# Tuning a nanobody against a Bacillota GNAT acetyltransferase

How does a binder grip a surface where a few greasy side chains lie among amides and charges? It has to cover the hydrophobic parts without leaving buried polar groups short of partners. That was the problem at this site on a GNAT family acetyltransferase from Bacillota, and the binder was a 122-residue nanobody. All structures and binding effects here were computed, not measured.

Target sequence (possibly one domain of the protein): MHFSTDSNIPLNQLVNLYNDVGWSNYTTNPTKLKEAIINSLHVLSLWENETLIGLIRTVGDGVSIIYIQDLLILKPFQNKGLGSQLLTTTLNK

Starting nanobody: QVQLVESGGGVVQAGGSLRLSCAASGSISRNSIMAWYRQAPGNVRRLVAAISSGGRIINYEDSVRGRFTISRDNAENTVSLQMNSLKPEDTAIYYCNVRNIYPGRLGAEESWGQGTQVTVSS

Backbone model:
């Protein structure tokens, strides 16, 4: 299990994560979703091997406003503190 | 497509143990997630336990934590659920679930078994 700040995330992994949590409006245009992730202020992802387990991203100017736009964990792995780890790690940046 | 066959269900007295097994026929992605769900009569299907492809991320429903153990054998393409200290509340149809994520394919391929009945009598 490892964290990554690389915003270039494989499209199939993004689609799997967003669809799994029921955010299917975000995956109707997968290319637009990937572009949004790349253009985010901060991205932190949680991986096991090549499987995307979770993602947090922020938007804003990085000075006056930082908005947490997305915080997702695959449903089978929710409720074990992984979302809090993503949030805490991102806030320490 | 992956086809899943559950086994190991049955009738057991409260306090007893059962071991469920799920064999997958076909190709399982090395990025697969395996899980057990259960559905009691009149209720929705709910997660019991899930295990990641590397086996390092494991989740349990609170009511089974400490009593049930999920494991997987990637060489045999199986996922198992060891169920100890069984209670009447554990009575349900138990379903095996596999979610495959393939390179070059959008979304995940999800497969379900037909279910195996577990009945815990007092």

Numbering runs sequentially along each chain, with no antibody scheme. Swaps always refer to the nanobody, and target residues are labelled as such.

In the starting model, CDR1 met target E50 and T51, while CDR2 stretched from target E48 to the loop bearing P76, F77 and K80. CDR3 lay along the target's helical L11, N12, N16 and D20. Each variant was built on the best design so far, the baseline, and compared with it.

## 1. G55A + L106F

Predicted binding was weaker, and the baseline stayed. G55 in CDR2 had only grazed target E48, while L106 in CDR3 had rested on target L11. The variant could not be placed reliably, so it was unclear whether lost glycine flexibility or the bulkier ring was responsible.

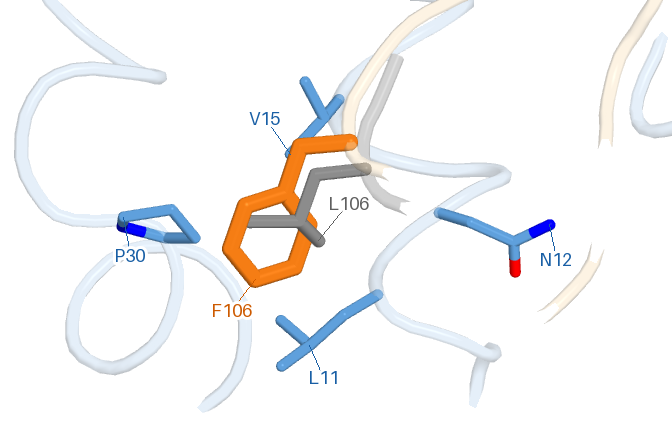
L106F near target L11, N12, V15 and P30, with the old side chain gray, the new one orange and target residues blue, as in all close-ups. Only one of the repeated predictions is pictured each time, with dashes for its possible hydrogen bonds; the text goes by what most predictions agree on, which may be fewer bonds.

## 2. I57L

This CDR2 swap strengthened predicted binding and was kept. Leucine retained isoleucine's contacts with target M1, I53 and F77 and also reached target L82, although the nanobody's S53 lost a backbone hydrogen bond to target E48. Moving the branch point one carbon outward probably suited this hydrophobic patch.

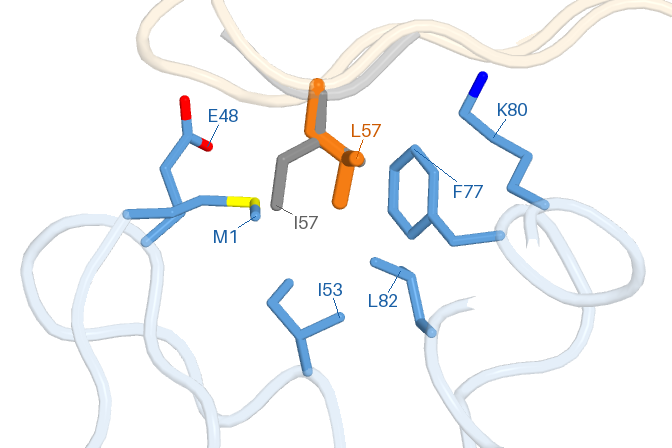
I57L among target M1, E48, I53, F77, K80 and L82.

## 3. I51L + G54F + L106I

Predicted binding was about the same, so none was adopted. In CDR2, position 51 stayed marginal, and F54 leaned on target N49 in place of glycine's backbone hydrogen bond to target E48. I106 touched target V15 as well as L11, but the nanobody's S52 lost its bond to target E48. Gains and losses may have cancelled.

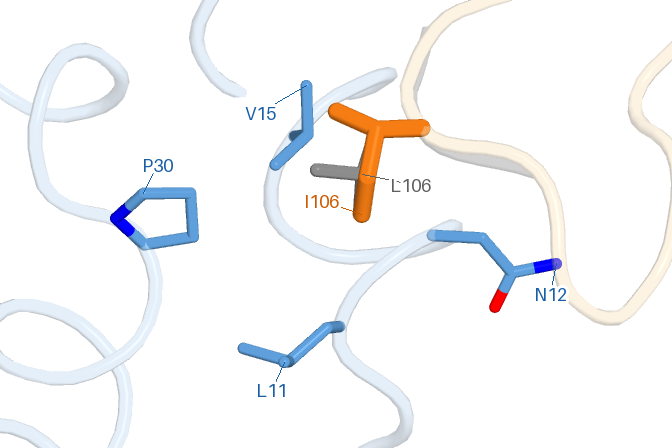
L106I beside target L11, N12, V15 and P30.

## 4. R30K

Predicted binding was essentially unchanged, and arginine stayed. Neither side chain made a lasting target contact from this CDR1 position, and the positive charge was preserved.

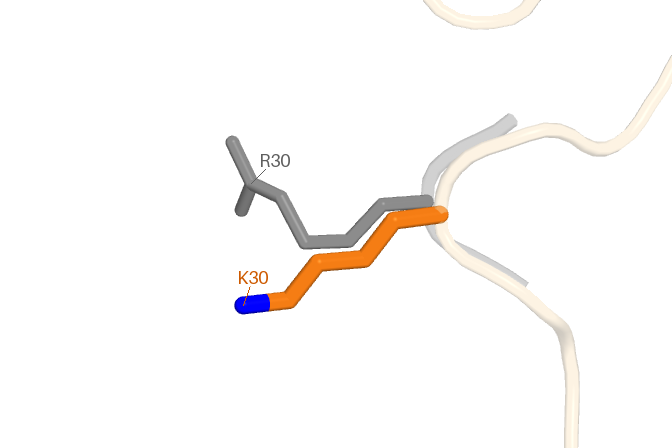
R30K, with no target residue close enough to draw.

## 5. R56M + L106A + G107Y

The prediction was for much weaker binding, and the baseline stood. R56 in CDR2 had bonded to target E48 through its backbone, and G107 in CDR3 had skimmed target V15. No dependable complex emerged. Alanine would cover less of target L11 than leucine, and tyrosine might crowd the helix, but neither effect was isolated.

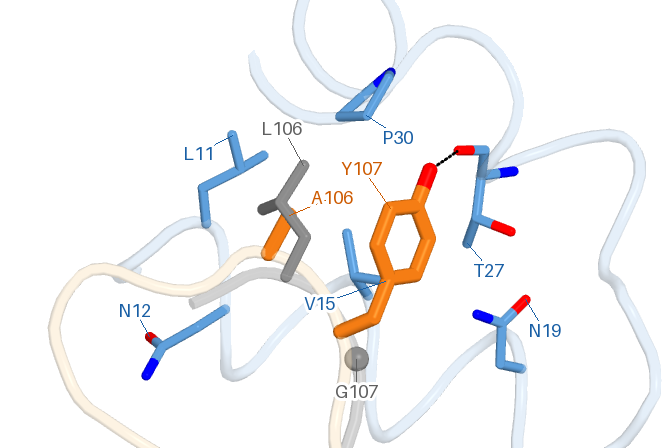
L106A and G107Y near target L11, N12, V15, N19, T27 and P30.

## 6. N31D + R56G

This pair made predicted binding much weaker and was dropped. N31 in CDR1 had touched target E50 and hydrogen-bonded to target T51, while R56 had bonded to target E48. The new arrangement was uncertain, but adding an acid and removing a base near these glutamates could have been electrostatically costly.

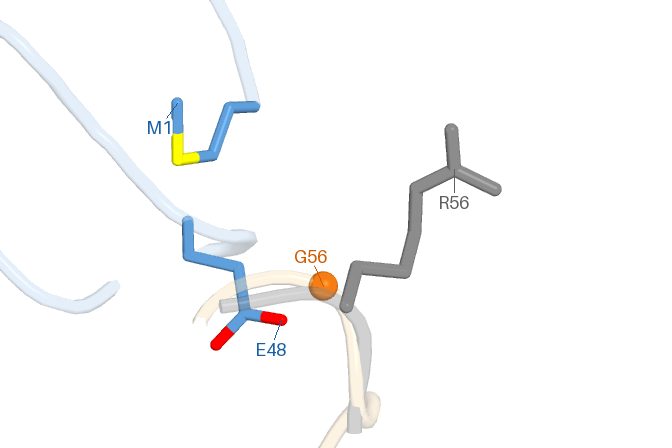
R56G near target M1 and E48, with the variant laid onto the earlier design's pose.

## 7. I33V + L106N

Predicted binding fell sharply, leaving the baseline in place. I33 in CDR1 had lain against target F77, and L106 against target L11. Shortening one side chain and making the other polar plausibly eroded both hydrophobic contacts, though there was no trustworthy model to confirm it.

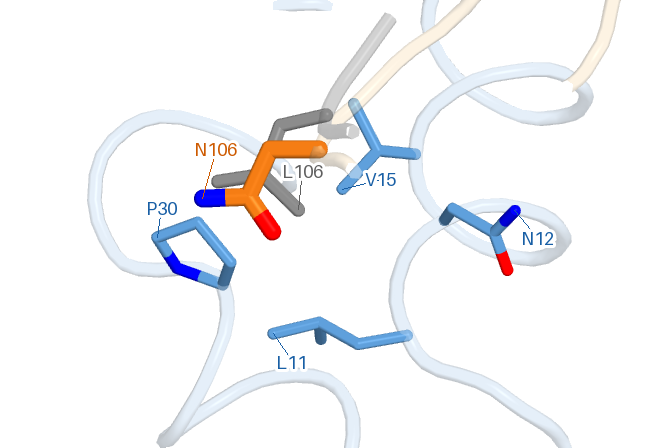
L106N near target L11, N12, V15 and P30.

## 8. L57I + I101F

Binding was predicted to be much weaker, and both were discarded. L57 had covered the patch around target I53 and F77, and I101 in CDR3 had sat on target N16. This variant found no convincing placement. Since the starting design had docked with I57, suspicion fell on the phenylalanine or the combination.

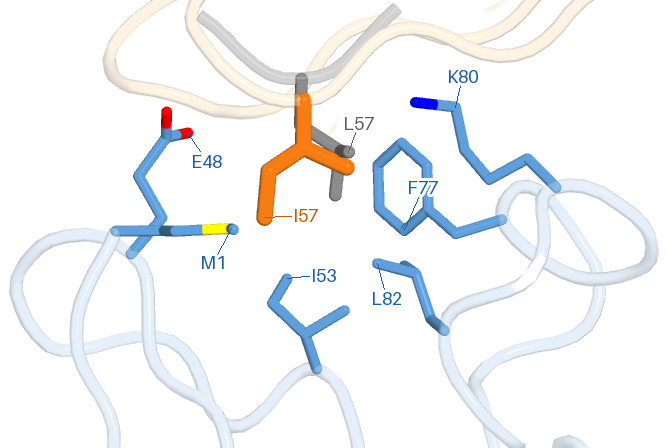
L57I among target M1, E48, I53, F77, K80 and L82.

## 9. S52H + I101N + P103A

Predicted binding became much stronger, and this became the baseline. In CDR2, serine had hydrogen-bonded to target E48. Histidine lay against both target E48 and T51 and bonded to T51 instead, its ring offering a broad face along with polar nitrogens.

In CDR3, N101 still touched target N16, and A103, like the proline, only brushed target N12. L57 traded target L82 for E48. Histidine made the most visible difference, but the credit belonged to the set.

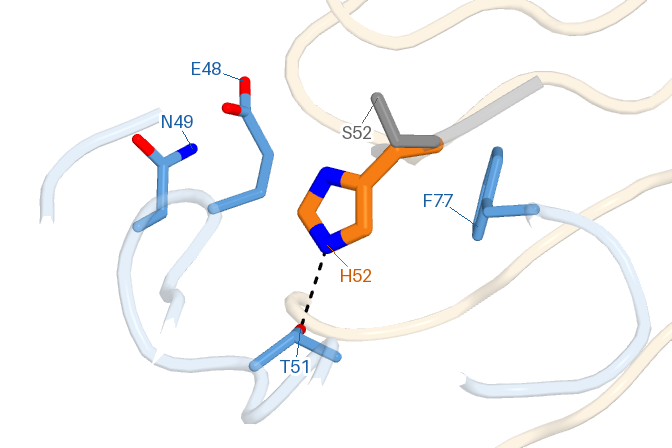
S52H beside target E48, N49, T51 and F77.

## 10. L57I + N101F

Much weaker binding was predicted, so the baseline held. L57 had contacted target M1, E48, I53 and F77, and N101 had contacted target N16. As in variant 8, pairing I57 with F101 left the docking unresolved, even with H52 present.

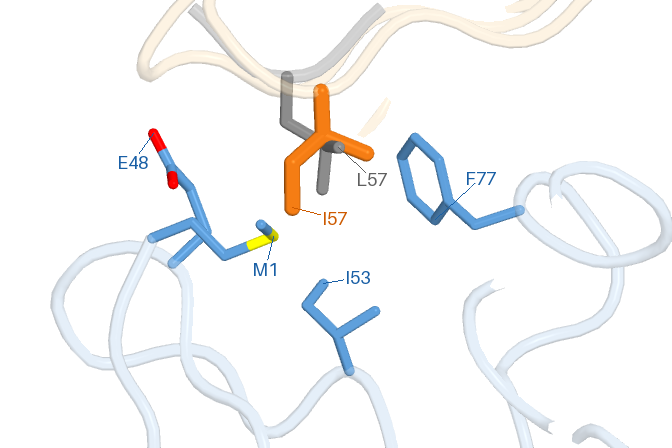
L57I near target M1, E48, I53 and F77.

## 11. N31G + G107N

Predicted binding was stronger, and both were carried forward. G31 kept the backbone hydrogen bond to target T51 but gave up asparagine's side-chain bond and its contact with target E50. N107 lightly touched target V15 and N19, and R99 in CDR3 gained a hydrogen bond to target N16. These mixed changes did not clearly explain the gain.

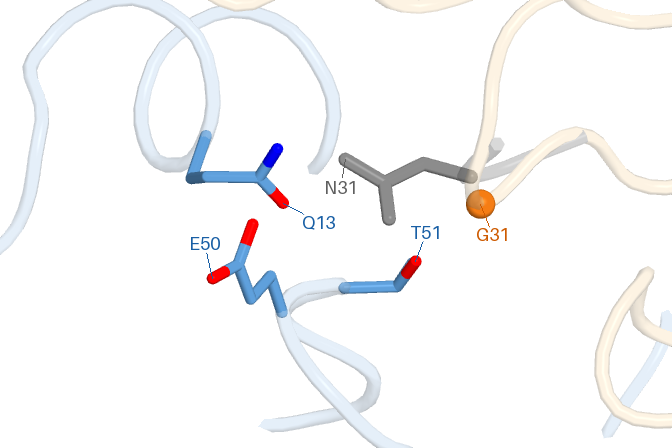
N31G near target Q13, E50 and T51.

## 12. R30K + G31N

Predicted binding hardly moved, and the baseline was retained. Position 30 again stayed clear of the target, while N31 recovered its contact with target E50 and its side-chain bond to T51. Those interactions apparently offered little net benefit, hinting that N107 mattered more in the previous variant.

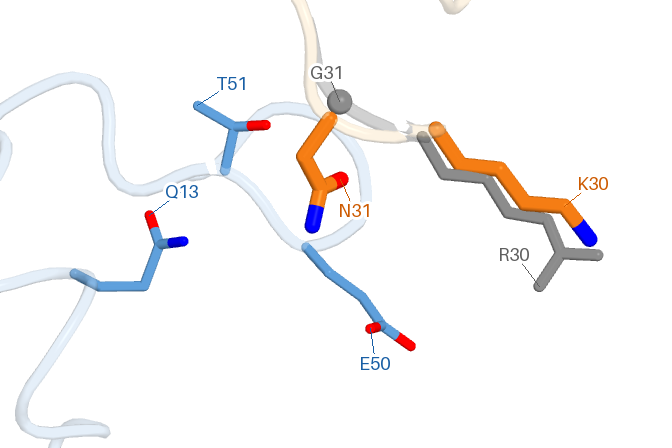
G31N and R30K near target Q13, E50 and T51.

## 13. H52T + R99H + N101V

These swaps left predicted binding much weaker and were not kept. T52 bonded to target E48 and touched F77 but lost histidine's hold on target T51. H99 preserved the bond to target N16, though histidine is shorter than arginine and usually neutral. V101 touched target N12 and N16 without asparagine's hydrogen bond to N12. Any of these could have contributed.

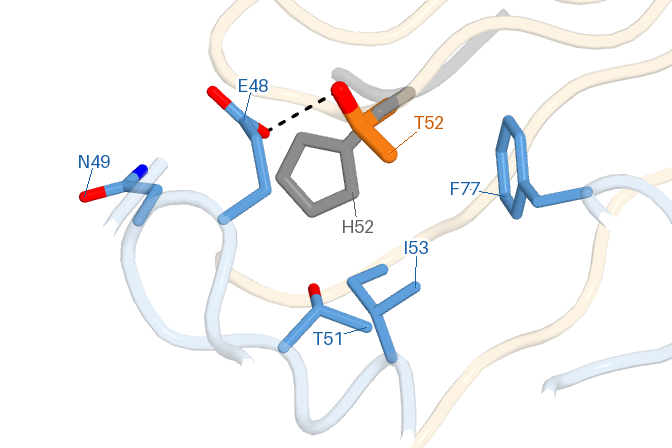
H52T among target E48, N49, T51, I53 and F77.

## 14. I58T + N101L

The pair gave stronger predicted binding and joined the baseline. In CDR2, I58 had only skirted target F77 and K80, whereas T58 made a backbone hydrogen bond to K80. L101 gave up the bond to target N12 but spread across target N12, Q13 and N16. The backbone bond to target N12 also passed from Y102 to R105 in CDR3. Leucine may have helped because even polar side chains present carbon surfaces to rest against.

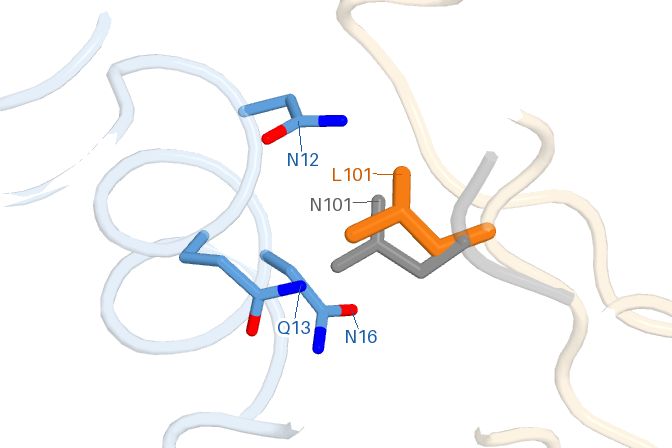
N101L against target N12, Q13 and N16.

## 15. L101F + Y102F

Predicted binding weakened, and neither was retained. F101 touched target N16 and T51 but left N12 and Q13, and R105 lost its bond to target N12. Position 102 remained peripheral. The rigid ring at 101 seemed to follow the helix less well than leucine, although it was not tested alone.

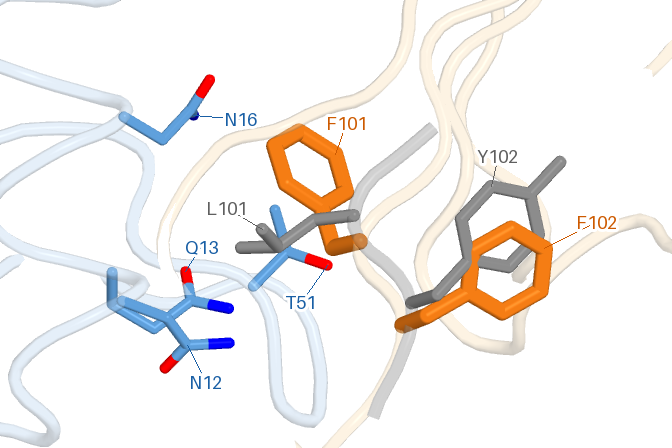
L101F and Y102F near target N12, Q13, N16 and T51.

## 16. N59Y

This single CDR2 swap made predicted binding much weaker and was rejected. N59 had hydrogen-bonded to the backbone of target P76 and Q78 while nestling against F77 and K80. Tyrosine yielded no reliable structure, probably because its large ring could not reproduce a compact amide's bonding geometry.

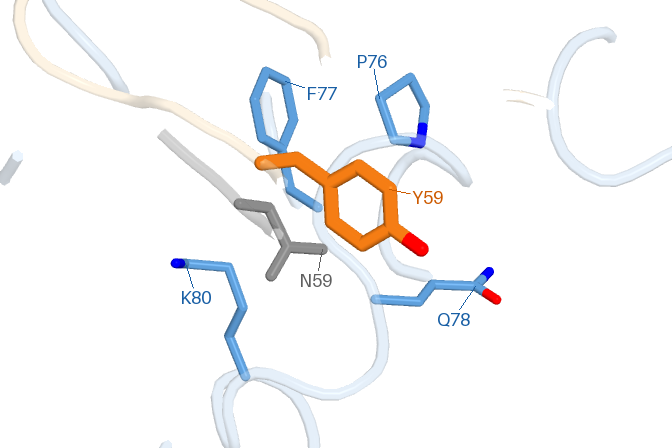
N59Y beside target P76, F77, Q78 and K80.

## 17. T58I + L101V + R105E

Weaker binding was predicted, and the baseline remained. I58 kept the backbone bond to target K80, so that bond did not require threonine. The shorter V101 no longer reached target Q13. E105 lost the backbone bond to target N12, although Y102 regained one. Reduced coverage or the charge reversal might explain the decline.

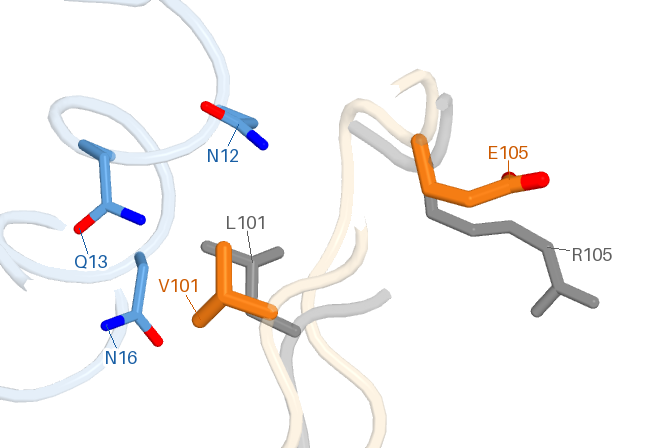
L101V and R105E near target N12, Q13 and N16.

## 18. L101G

Predicted binding was much weaker, so leucine stayed. Glycine made no persistent contact where leucine had covered target N12, Q13 and N16. Farther away, the G31 bond to target T51, the R99 bond to target N16 and the contact of A50 with target F77 all disappeared. The side chain therefore seemed to steady the wider interface.

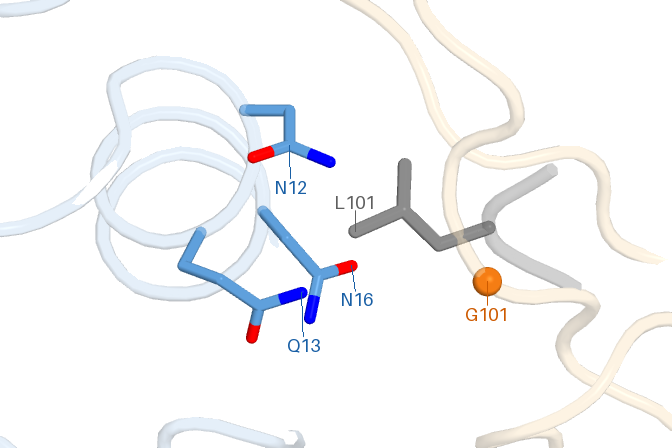
L101G near target N12, Q13 and N16.

## The resulting design

Variant 14 was the best overall, with a confidently modelled interface and much stronger predicted binding than the start. It carried N31G + S52H + I57L + I58T + I101L + P103A + G107N.

Final nanobody: QVQLVESGGGVVQAGGSLRLSCAASGSISRGSIMAWYRQAPGNVRRLVAAIHSGGRLTNYEDSVRGRFTISRDNAENTVSLQMNSLKPEDTAIYYCNVRNLYAGRLNAEESWGQGTQVTVSS

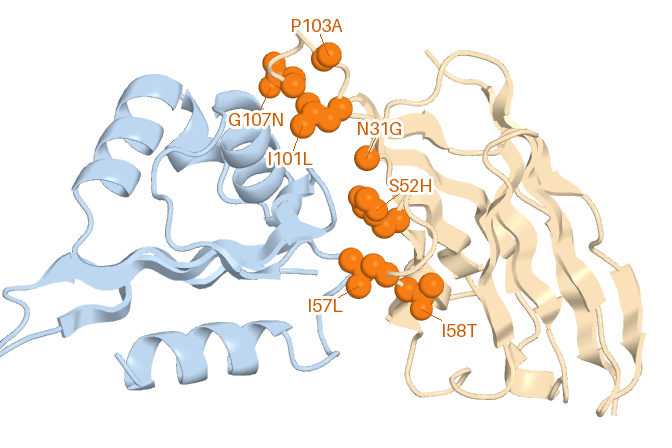
The whole final complex, with the target pale blue, the nanobody pale orange and side chains that differ from the start as orange spheres.

## What this target wants from a binder

The predictions favored hydrophobic cover around target F77. Leucine at nanobody position 57 lay over target M1, I53 and F77, while I33, A50 and framework L47 covered target P76 or F77. Beside them, the models favored a compact amide at 59 to bond with the target loop's backbone. Histidine at 52 suited target E48 and T51, though it was never tested alone.

Along the helix, the predictions favored leucine at 101 across target N12, Q13 and N16, and a medium aliphatic side chain at 106 against target L11 and V15. R99 contacted target N16 and D20. Positions 31, 58 and 105 contributed backbone hydrogen bonds, leaving their side-chain needs less certain.

The clearest swaps to avoid were N59Y and L101G, each of which greatly weakened predicted binding by itself. On evidence from combined swaps only, the predictions also disfavored phenylalanine at 101, small, polar or aromatic residues at 106, and added negative charge near target E48 and E50.